The target was a bacterial protein annotated as containing a damage-control phosphatase ARMT1-like metal-binding domain; the sequence used may be a single domain of it. Its binding site was largely helical, with nonpolar side chains lying among charged ones.

Target sequence: MKTYPECLPCLLRQAIQASRLAGADEKKVMQAAEKAEDFLKTINIENNPPHISRNMHRILRAHLNNSDPYLAIKEKYNHIAMSMFDSMKLKVTKSADPLLTAIRAAIAGNVIDFGAQLEFDLEADLDDVMTKEFAVLDYEAFKEALKANIEILYLGDNTGETVFDRILIEEIQRIYGTKITYVVKESPILNDALYHDAVFAGIDKVADVISSGADSPGIVLEYASEDFKRRFYSAGMIISKGQGNFESLYGEPVPAFYLLKLKCDVVAKHTGLPLGGIVLMKG

Starting minibinder, 92 residues: SDQEIYEVFLRIFAMLVLMAQGLIDKDEAKAVLDEARRTFEENGLGDDFDFETFDDDIDDFYDDDDDDDDDDILSMLDSPSNFFFYYFFLRR

The two are predicted to dock like this:
């Protein structure tokens, strides 16, 4: 997807957010905003928002002298999600359609975001995802792809979300016996999951965990490793989690199923899908 | 130039974000708007952006003692302003 004018305020907010999470004083926060603005003067709109955000955050980490401004909040999200693992797993096990409920759980993990998500909003948002109608539900095609493929590639997104991804992975393996390769980011970017986050969630006990080589929010293929790109283009089935991967990978000639909640007005407007809608969409 | 106008729009977006975050005061915001107005006028675009309404909206944001909303400040840009930004962004 291209970058639109409405994306620029979001990127500027990210610069301020990262600076505050890093513990910067107000002067250093203002300097971070200025550096982000200077960077945005030079961008190419043919690059997608994840590509632009990746390059901006490299500048910000250097300015802040901080290799992971999101480290503390990612640890918090991991523990919140883990505290909910047993109750969510039980909900899946007791449901009329455990696989579909596990898909909902995996999407629901994506509602953890910055700000007010730490209170009743999180529980309400989780309940909403677990009960609302899908905007797109390519479920029969998804099940047929699982039947047809003994191995699949699973593109992870954010920390905390990895805990709920494990529920879906376990359910897929229970029904189909599928071998899963779970993909994380190479180095810190926003709240995206790294290798140790997947280990914290126990993904390494149920899947092979690899890095994409990318340090972008979403897998920007320009920054992905050659090994990942070979796996990506040769996979018989791909599960792609989150809006960043959707923005980066939608339109690639691969057998991908996109699992996300639409959080961005820009993405909703340009896809024709409703804001806040939950999606299981074959690419 | 098209790049100069793009940079002014980017500066306005930065101003709006900084206002919503409580990081600049009314005088600082007005200074940004005044510079933007001058640059638009020098490029023959003074009538294409409603600086008068935007100036009043900044006053209203800071003069509203009890009802500050961060989301409302970003709604100050209308669809024509977004079109101008996109136009100049593509042409630079």
């Amino acid at each position: 997807m291209k970058t639109y004018p409405e994306c620029l305020p979001c990127l500027l907010r990210q610069a301020i957010q990262a600076s505050r999470l890093a513990g910067a004083d107000e002067k250093k926060v203002m300097q971070a905003a200025e550096k982000a603005e200077d960077f945005l003067k030079t961008i190419n709109i043919e690059n997608n928002p994840p590509h632009i955000s990746r390059n901006m955050h490299r500048i910000l980490r250097a300015h802040l002298n901080n290799s992971d401004p999101y480290l503390a909040i990612k640890e918090k999200y991991n523990h919140i999600a883990m505290s909910m693992f047993d109750s969510m797993k039980l909900k899946v096990t007791k449901s009329a359609d455990p696989l579909l409920t596990a898909i909902r759980a995996a999407i629901a993990g994506n509602v953890i975001d910055f700000g007010a998500q730490l209170e009743f909003d999180l529980e309400a948002d989780l309940d909403d995802v677990m009960t609302k109608e899908f905007a797109v539900l390519d479920y029969e095609a998804f099940k047929e792809a699982l039947k047809a493929n003994i191995e699949i590639l699973y593109l992870g997104d954010n920390t905390g979300e990895t805990v709920f991804d494990r529920i879906l992975i376990e359910e897929i393996q229970r029904i189909y016996g599928t071998k899963i390769t779970y993909v994380v980011k190479e180095s810190p970017i926003l709240n995206d999951a790294l290798y140790h986050d997947a280990v914290f969630a126990g993904i390494d006990k149920v899947a092979d965990v690899i890095s994409s080589g990318a340090d972008s929010p979403g897998i920007v293929l320009e920054y992905a490793s050659e090994d990942f790109k070979r796996r990506f283009y040769s996979a018989g089935m791909i599960i792609s989690k989150g809006q960043g991967n959707f923005e980066s990978l939608y339109g690639e000639p691969v057998p991908a199923f996109y699992l996300l909640k639409l959080k961005c007005d820009v993405v909703a407007k340009h896809t024709g899908l409703p804001l806040g809608g939950i999606v299981l969409m074959k690419g | 130039s098209d790049q100069e106008i793009y940079e002014v729009f980017l500066r306005i977006f930065a101003m709006l974000v900084l206002m919503a975050q409580g990081l600049i005061d009314k005088d600082e915001a007005k200074a940004v708007l005044d510079e933007a107005r001058r640059t638009f006028e020098e490029n023959g675009l003074g009538d294409d952006f409603d600086f008068e309404t935007f100036d009043d909206d900044i006053d209203d944001f800071y003069d509203d003692d009890d009802d500050d909303d961060d989301d409302d400040i970003l709604s100050m840009l209308d669809s024509p302003s977004n079109f101008f930004f996109y136009y100049f962004f593509l042409r630079r």

The binder met this site mainly through helices 1 and 4. Each trial altered the incumbent, the best design up to that point. All structures were computed, and every binding outcome is a prediction from a modeled interface rather than a measurement.

## Trial 1: L10→V

The substitution L10→V was predicted to stabilize the complex. Like the leucine, this helix 1 valine rested against target E37, L40 and K41, while binder A14 gained contacts with target L12 and E37. The shorter side chain may have let the helix settle closer. V10 was carried forward.

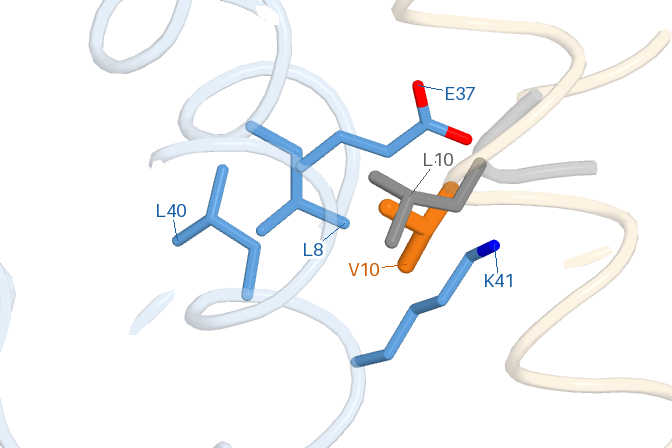
L10→V beside target L8, E37, L40 and K41, with the old side chain gray, the new one orange and target residues blue. Throughout, dashed lines are the polar contacts of just the one model drawn; the text goes by what most predictions agree on, which may be fewer bonds.

## Trial 2: E7→Y and F13→N

With E7→Y and F13→N, the design was expected to be a much weaker binder. In the incumbent's helix 1, E7 touched target K41 and F13 covered target P5, L8 and P9. The variant could not be placed reliably. Removing an aromatic ring from a nonpolar patch was a plausible cause, but the two substitutions were not separated.

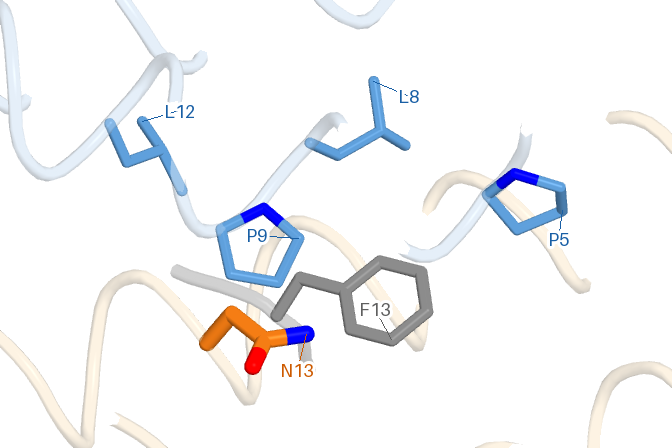
F13→N with target P5, L8, P9 and L12.

## Trial 3: E7→D and F85→R

Together, E7→D and F85→R were predicted to stabilize the complex. Binder D7 kept the contact with target K41. On helix 4, F85 had only grazed target P5, whereas R85 formed a salt bridge with target E6. That charge pair may explain the gain, although neither substitution was tested alone. Both entered the incumbent.

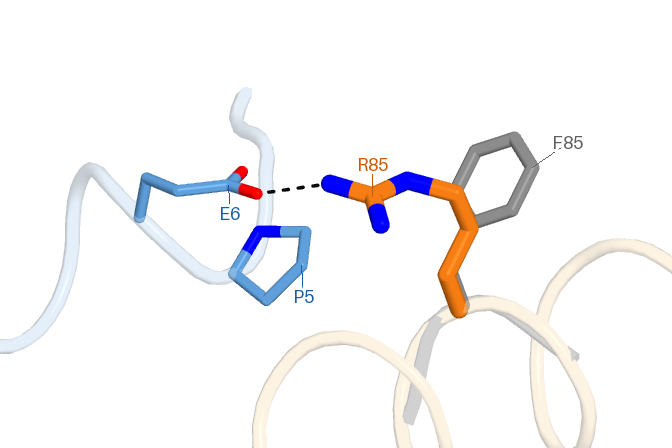
F85→R near target P5 and E6.

## Trial 4: D7→S

D7→S was expected to give a weaker binder. Serine still touched target K41 but offered no negative charge to complement it. Helix 4 contacts also changed: binder D78 gained a salt bridge with target R13, while binder R85 lost its bridge to target E6. Either the missing charge or the rearrangement could have mattered, and D7 stayed.

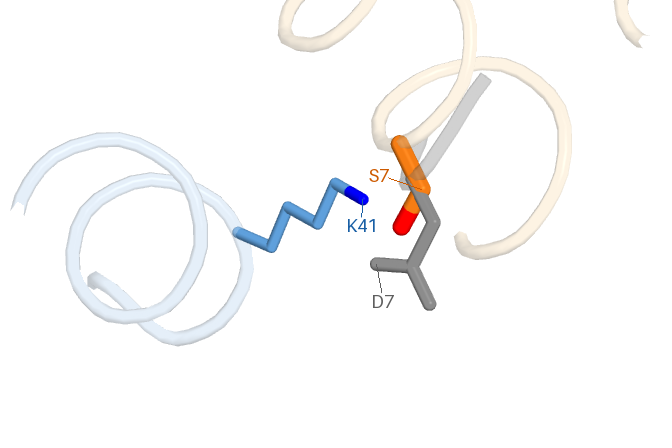
D7→S next to target K41.

## Trial 5: V17→D

V17→D was predicted to destabilize the complex severely. The helix 1 valine had nestled against target P9, L12 and R13, and no dependable arrangement emerged for the variant. Burying a carboxylate beside proline and leucine probably cost more than the nearby arginine could repay.

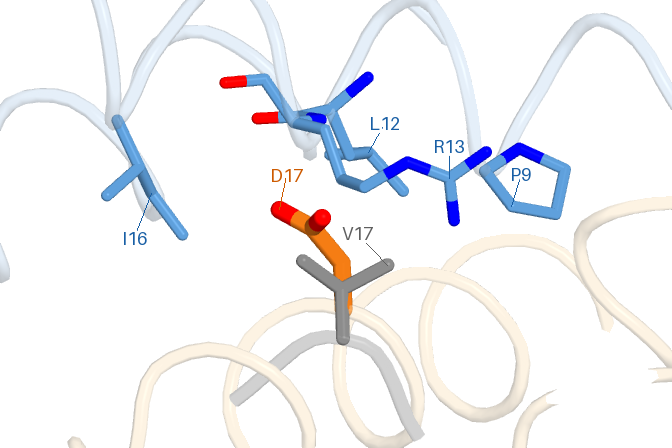
V17→D, overlaid on the incumbent's pose, with target P9, L12, R13 and I16.

## Trial 6: A14→G

A much weaker binder was expected from A14→G. Alanine had fitted against target L12 and E37, which glycine scarcely reached, and binder V17, R85 and F89 lost contacts as well. Removing the methyl group likely left a gap, and glycine may also have loosened helix 1.

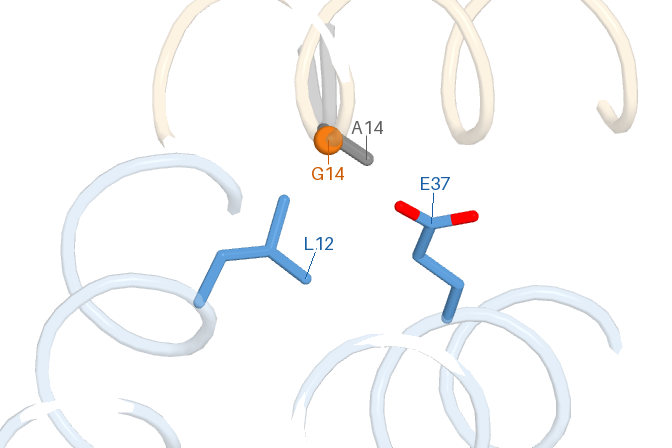
A14→G beside target L12 and E37.

## Trial 7: Q21→D and L74→Q

Q21→D with L74→Q left predicted binding essentially unchanged. Binder Q21 had touched target I16 and hydrogen-bonded to target R20; aspartate exchanged these for a salt bridge to R20. On helix 4, Q74 just brushed target R13, where leucine had made no lasting contact. Gains and losses may have canceled, and the incumbent stood.

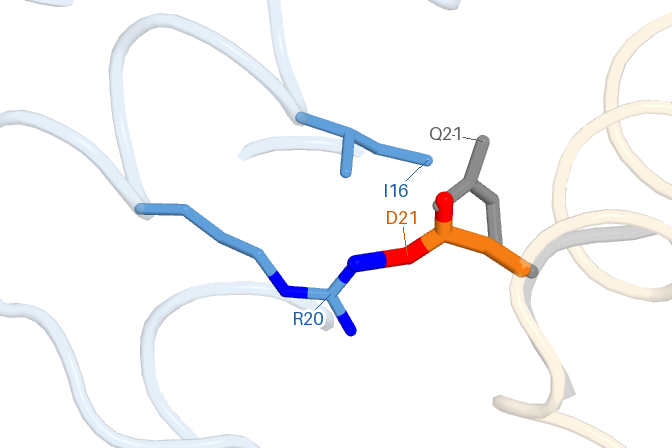
Q21→D with target I16 and R20.

## Trial 8: L23→Y

L23→Y was predicted to destabilize the complex greatly. In the loop after helix 1, leucine had lain against target I16, E26 and M30. Tyrosine gave up I16, reached target V29 and hydrogen-bonded to target R20. The new contacts apparently could not replace the fit of the smaller aliphatic side chain.

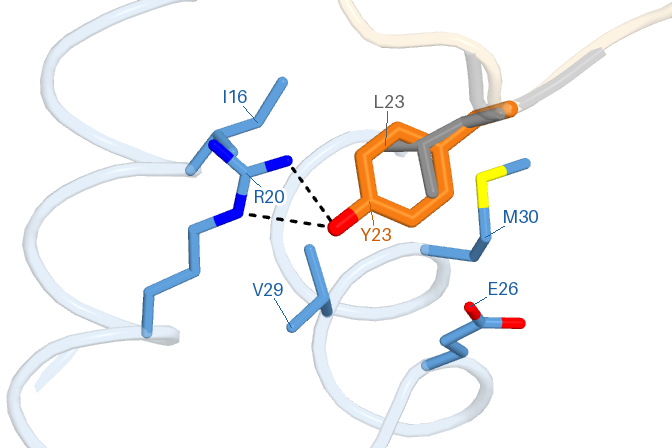
L23→Y among target I16, R20, E26, V29 and M30.

## Trial 9: Y6→R and F84→W

The variant carrying Y6→R and F84→W was expected to be a weaker binder. Binder Y6 had leaned on target L40, K41 and I45 and hydrogen-bonded to the L40 backbone. Arginine bonded to the backbone of target K41 and I43 but lost that packing. On helix 4, W84 kept target P5 and traded L8 for E6. Reduced nonpolar contact at either position could have been responsible.

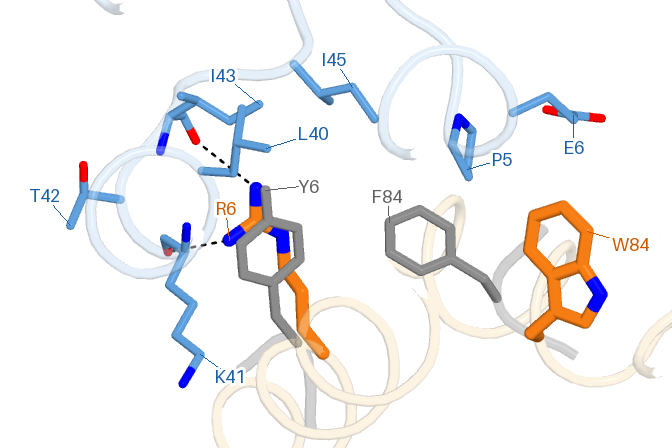
Y6→R and F84→W with target P5, E6, L40, K41, I43 and I45.

## Trial 10: F89→G

F89→G was predicted to destabilize the complex. The phenylalanine had connected helix 4 to target I45, while glycine made no consistent contact, and the salt bridge from binder R85 to target E6 disappeared. The ring may have helped hold this end of the helix in place.

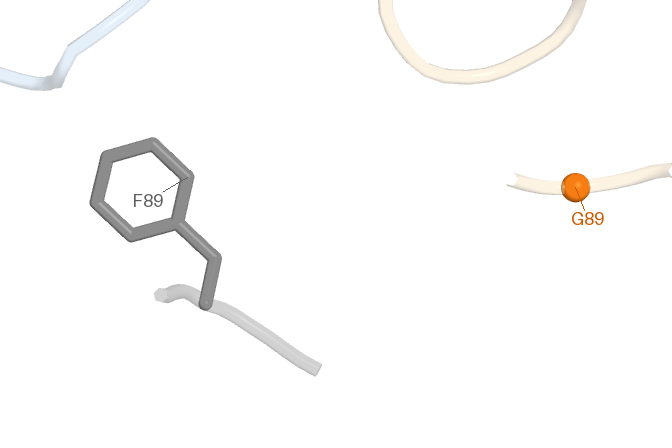
F89→G, with the old binder overlaid on the new pose and no target residue near enough to draw.

## Trial 11: A14→N

A14→N was expected to make a far weaker binder. Alanine had sat against target L12 and E37, but modeling found no trustworthy placement with asparagine. Taken with the glycine result, this suggested a space that suited a methyl group and could not accommodate a larger, polar amide.

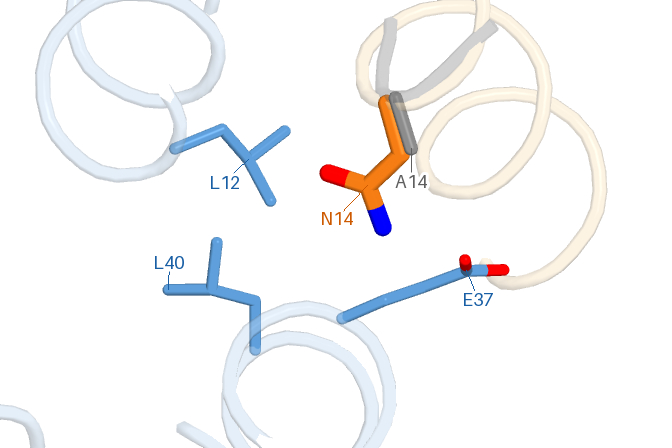
A14→N, overlaid on the incumbent's pose, with target L12, E37 and L40.

## Trial 12: L18→V and F89→K

A large destabilization was predicted for L18→V with F89→K. On helix 1, V18 still reached target M30. Binder K89 lost the hold on target I45, and the bridge from binder R85 to target E6 was again absent. This echoed F89→G, though the shorter, branched valine may have contributed too.

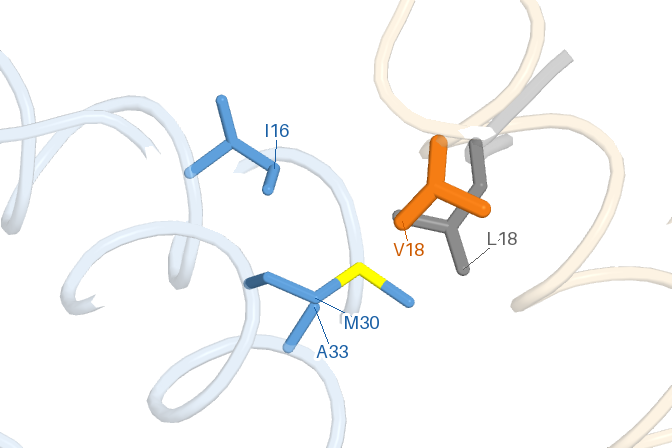
L18→V near target I16, M30 and A33.

## Trial 13: V10→E and Q21→M

Combining V10→E and Q21→M was expected to yield a much weaker binder. No reliable bound structure was obtained. Binder V10 had faced target E37, L40 and K41, so glutamate there risked both burial and repulsion from E37. Methionine could not be expected to keep glutamine's hydrogen bond to target R20. The share of each substitution remained unknown.

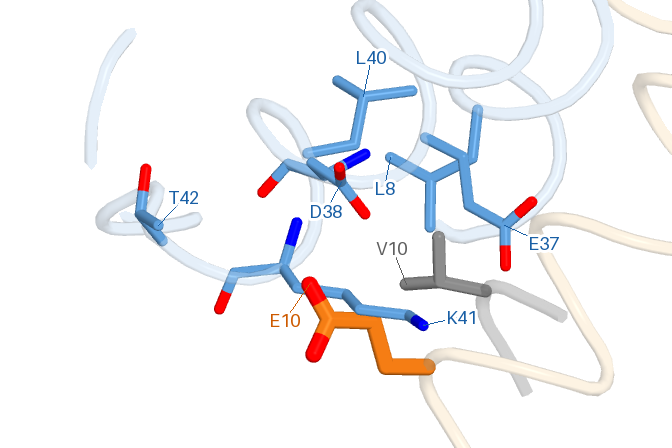
V10→E, overlaid on the incumbent's pose, with target residues including L8, E37, L40 and K41.

## Trial 14: F13→Y

F13→Y was predicted to destabilize the complex sharply. Phenylalanine had spanned target P5, L8 and P9, but tyrosine retained only P9. Binder Y6 also lost target I45, and binder V10 lost target L40. The added hydroxyl probably suited this nonpolar patch poorly and disturbed the seating of helix 1.

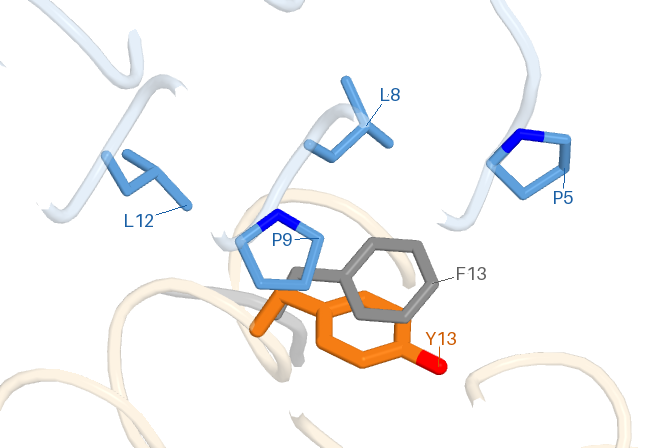
F13→Y beside target P5, L8, P9 and L12.

## Trial 15: P80→Y

P80→Y made no appreciable difference to predicted stability. Neither residue at this helix 4 position held a steady contact with the target, which may explain the tolerance. Elsewhere, the backbone of binder Q21 gained a hydrogen bond to target R20. The incumbent was retained.

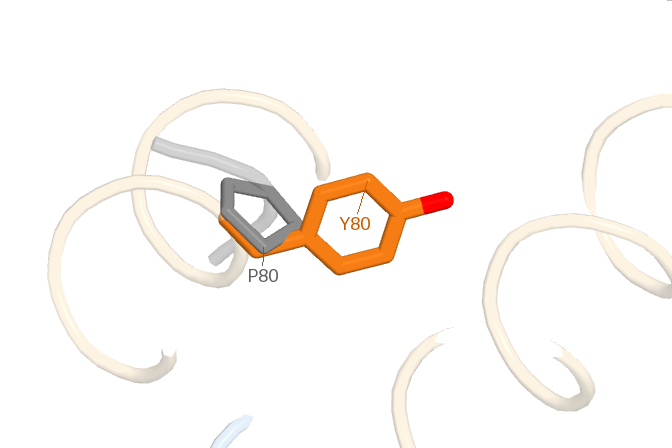
P80→Y, with no target residue near enough to draw.

## The resulting design

The best design came from trial 3 and carried E7→D, L10→V and F85→R. It was expected to be a stronger binder than the starting design, and its interface was modeled with confidence.

Final sequence: SDQEIYDVFVRIFAMLVLMAQGLIDKDEAKAVLDEARRTFEENGLGDDFDFETFDDDIDDFYDDDDDDDDDDILSMLDSPSNFFRYYFFLRR

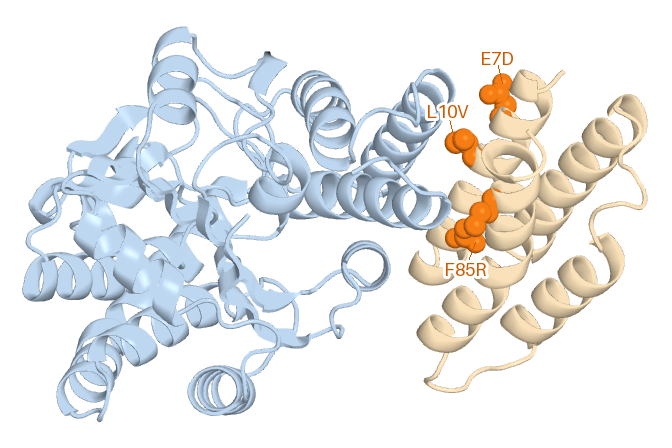
The whole final complex, with the target pale blue, the binder pale orange and side chains that differ from the start as orange spheres.

## What the predictions favored

The predictions favored a closely fitted, nonpolar face on binder helix 1: valine at 10 against target L40, phenylalanine at 13 over target P5, L8 and P9, and alanine at 14 and valine at 17 against target L12. Binder L18 and L23 extended this face to target M30. Aromatic binder residues Y6 and F89 covered target I45, and F84 met target P5 and L8, although of these only F89 was tested alone.

Around that core, the preferred design paired binder D7 with target K41, binder R11 with target E37, and binder R85 with target E6. Position 21 appeared to accept glutamine or aspartate as a partner for target R20, and position 80 tolerated tyrosine. The models argued against charged or polar groups in the core, glycine at 14 or 89, serine in place of the acid at 7, and tyrosine at 13 or 23.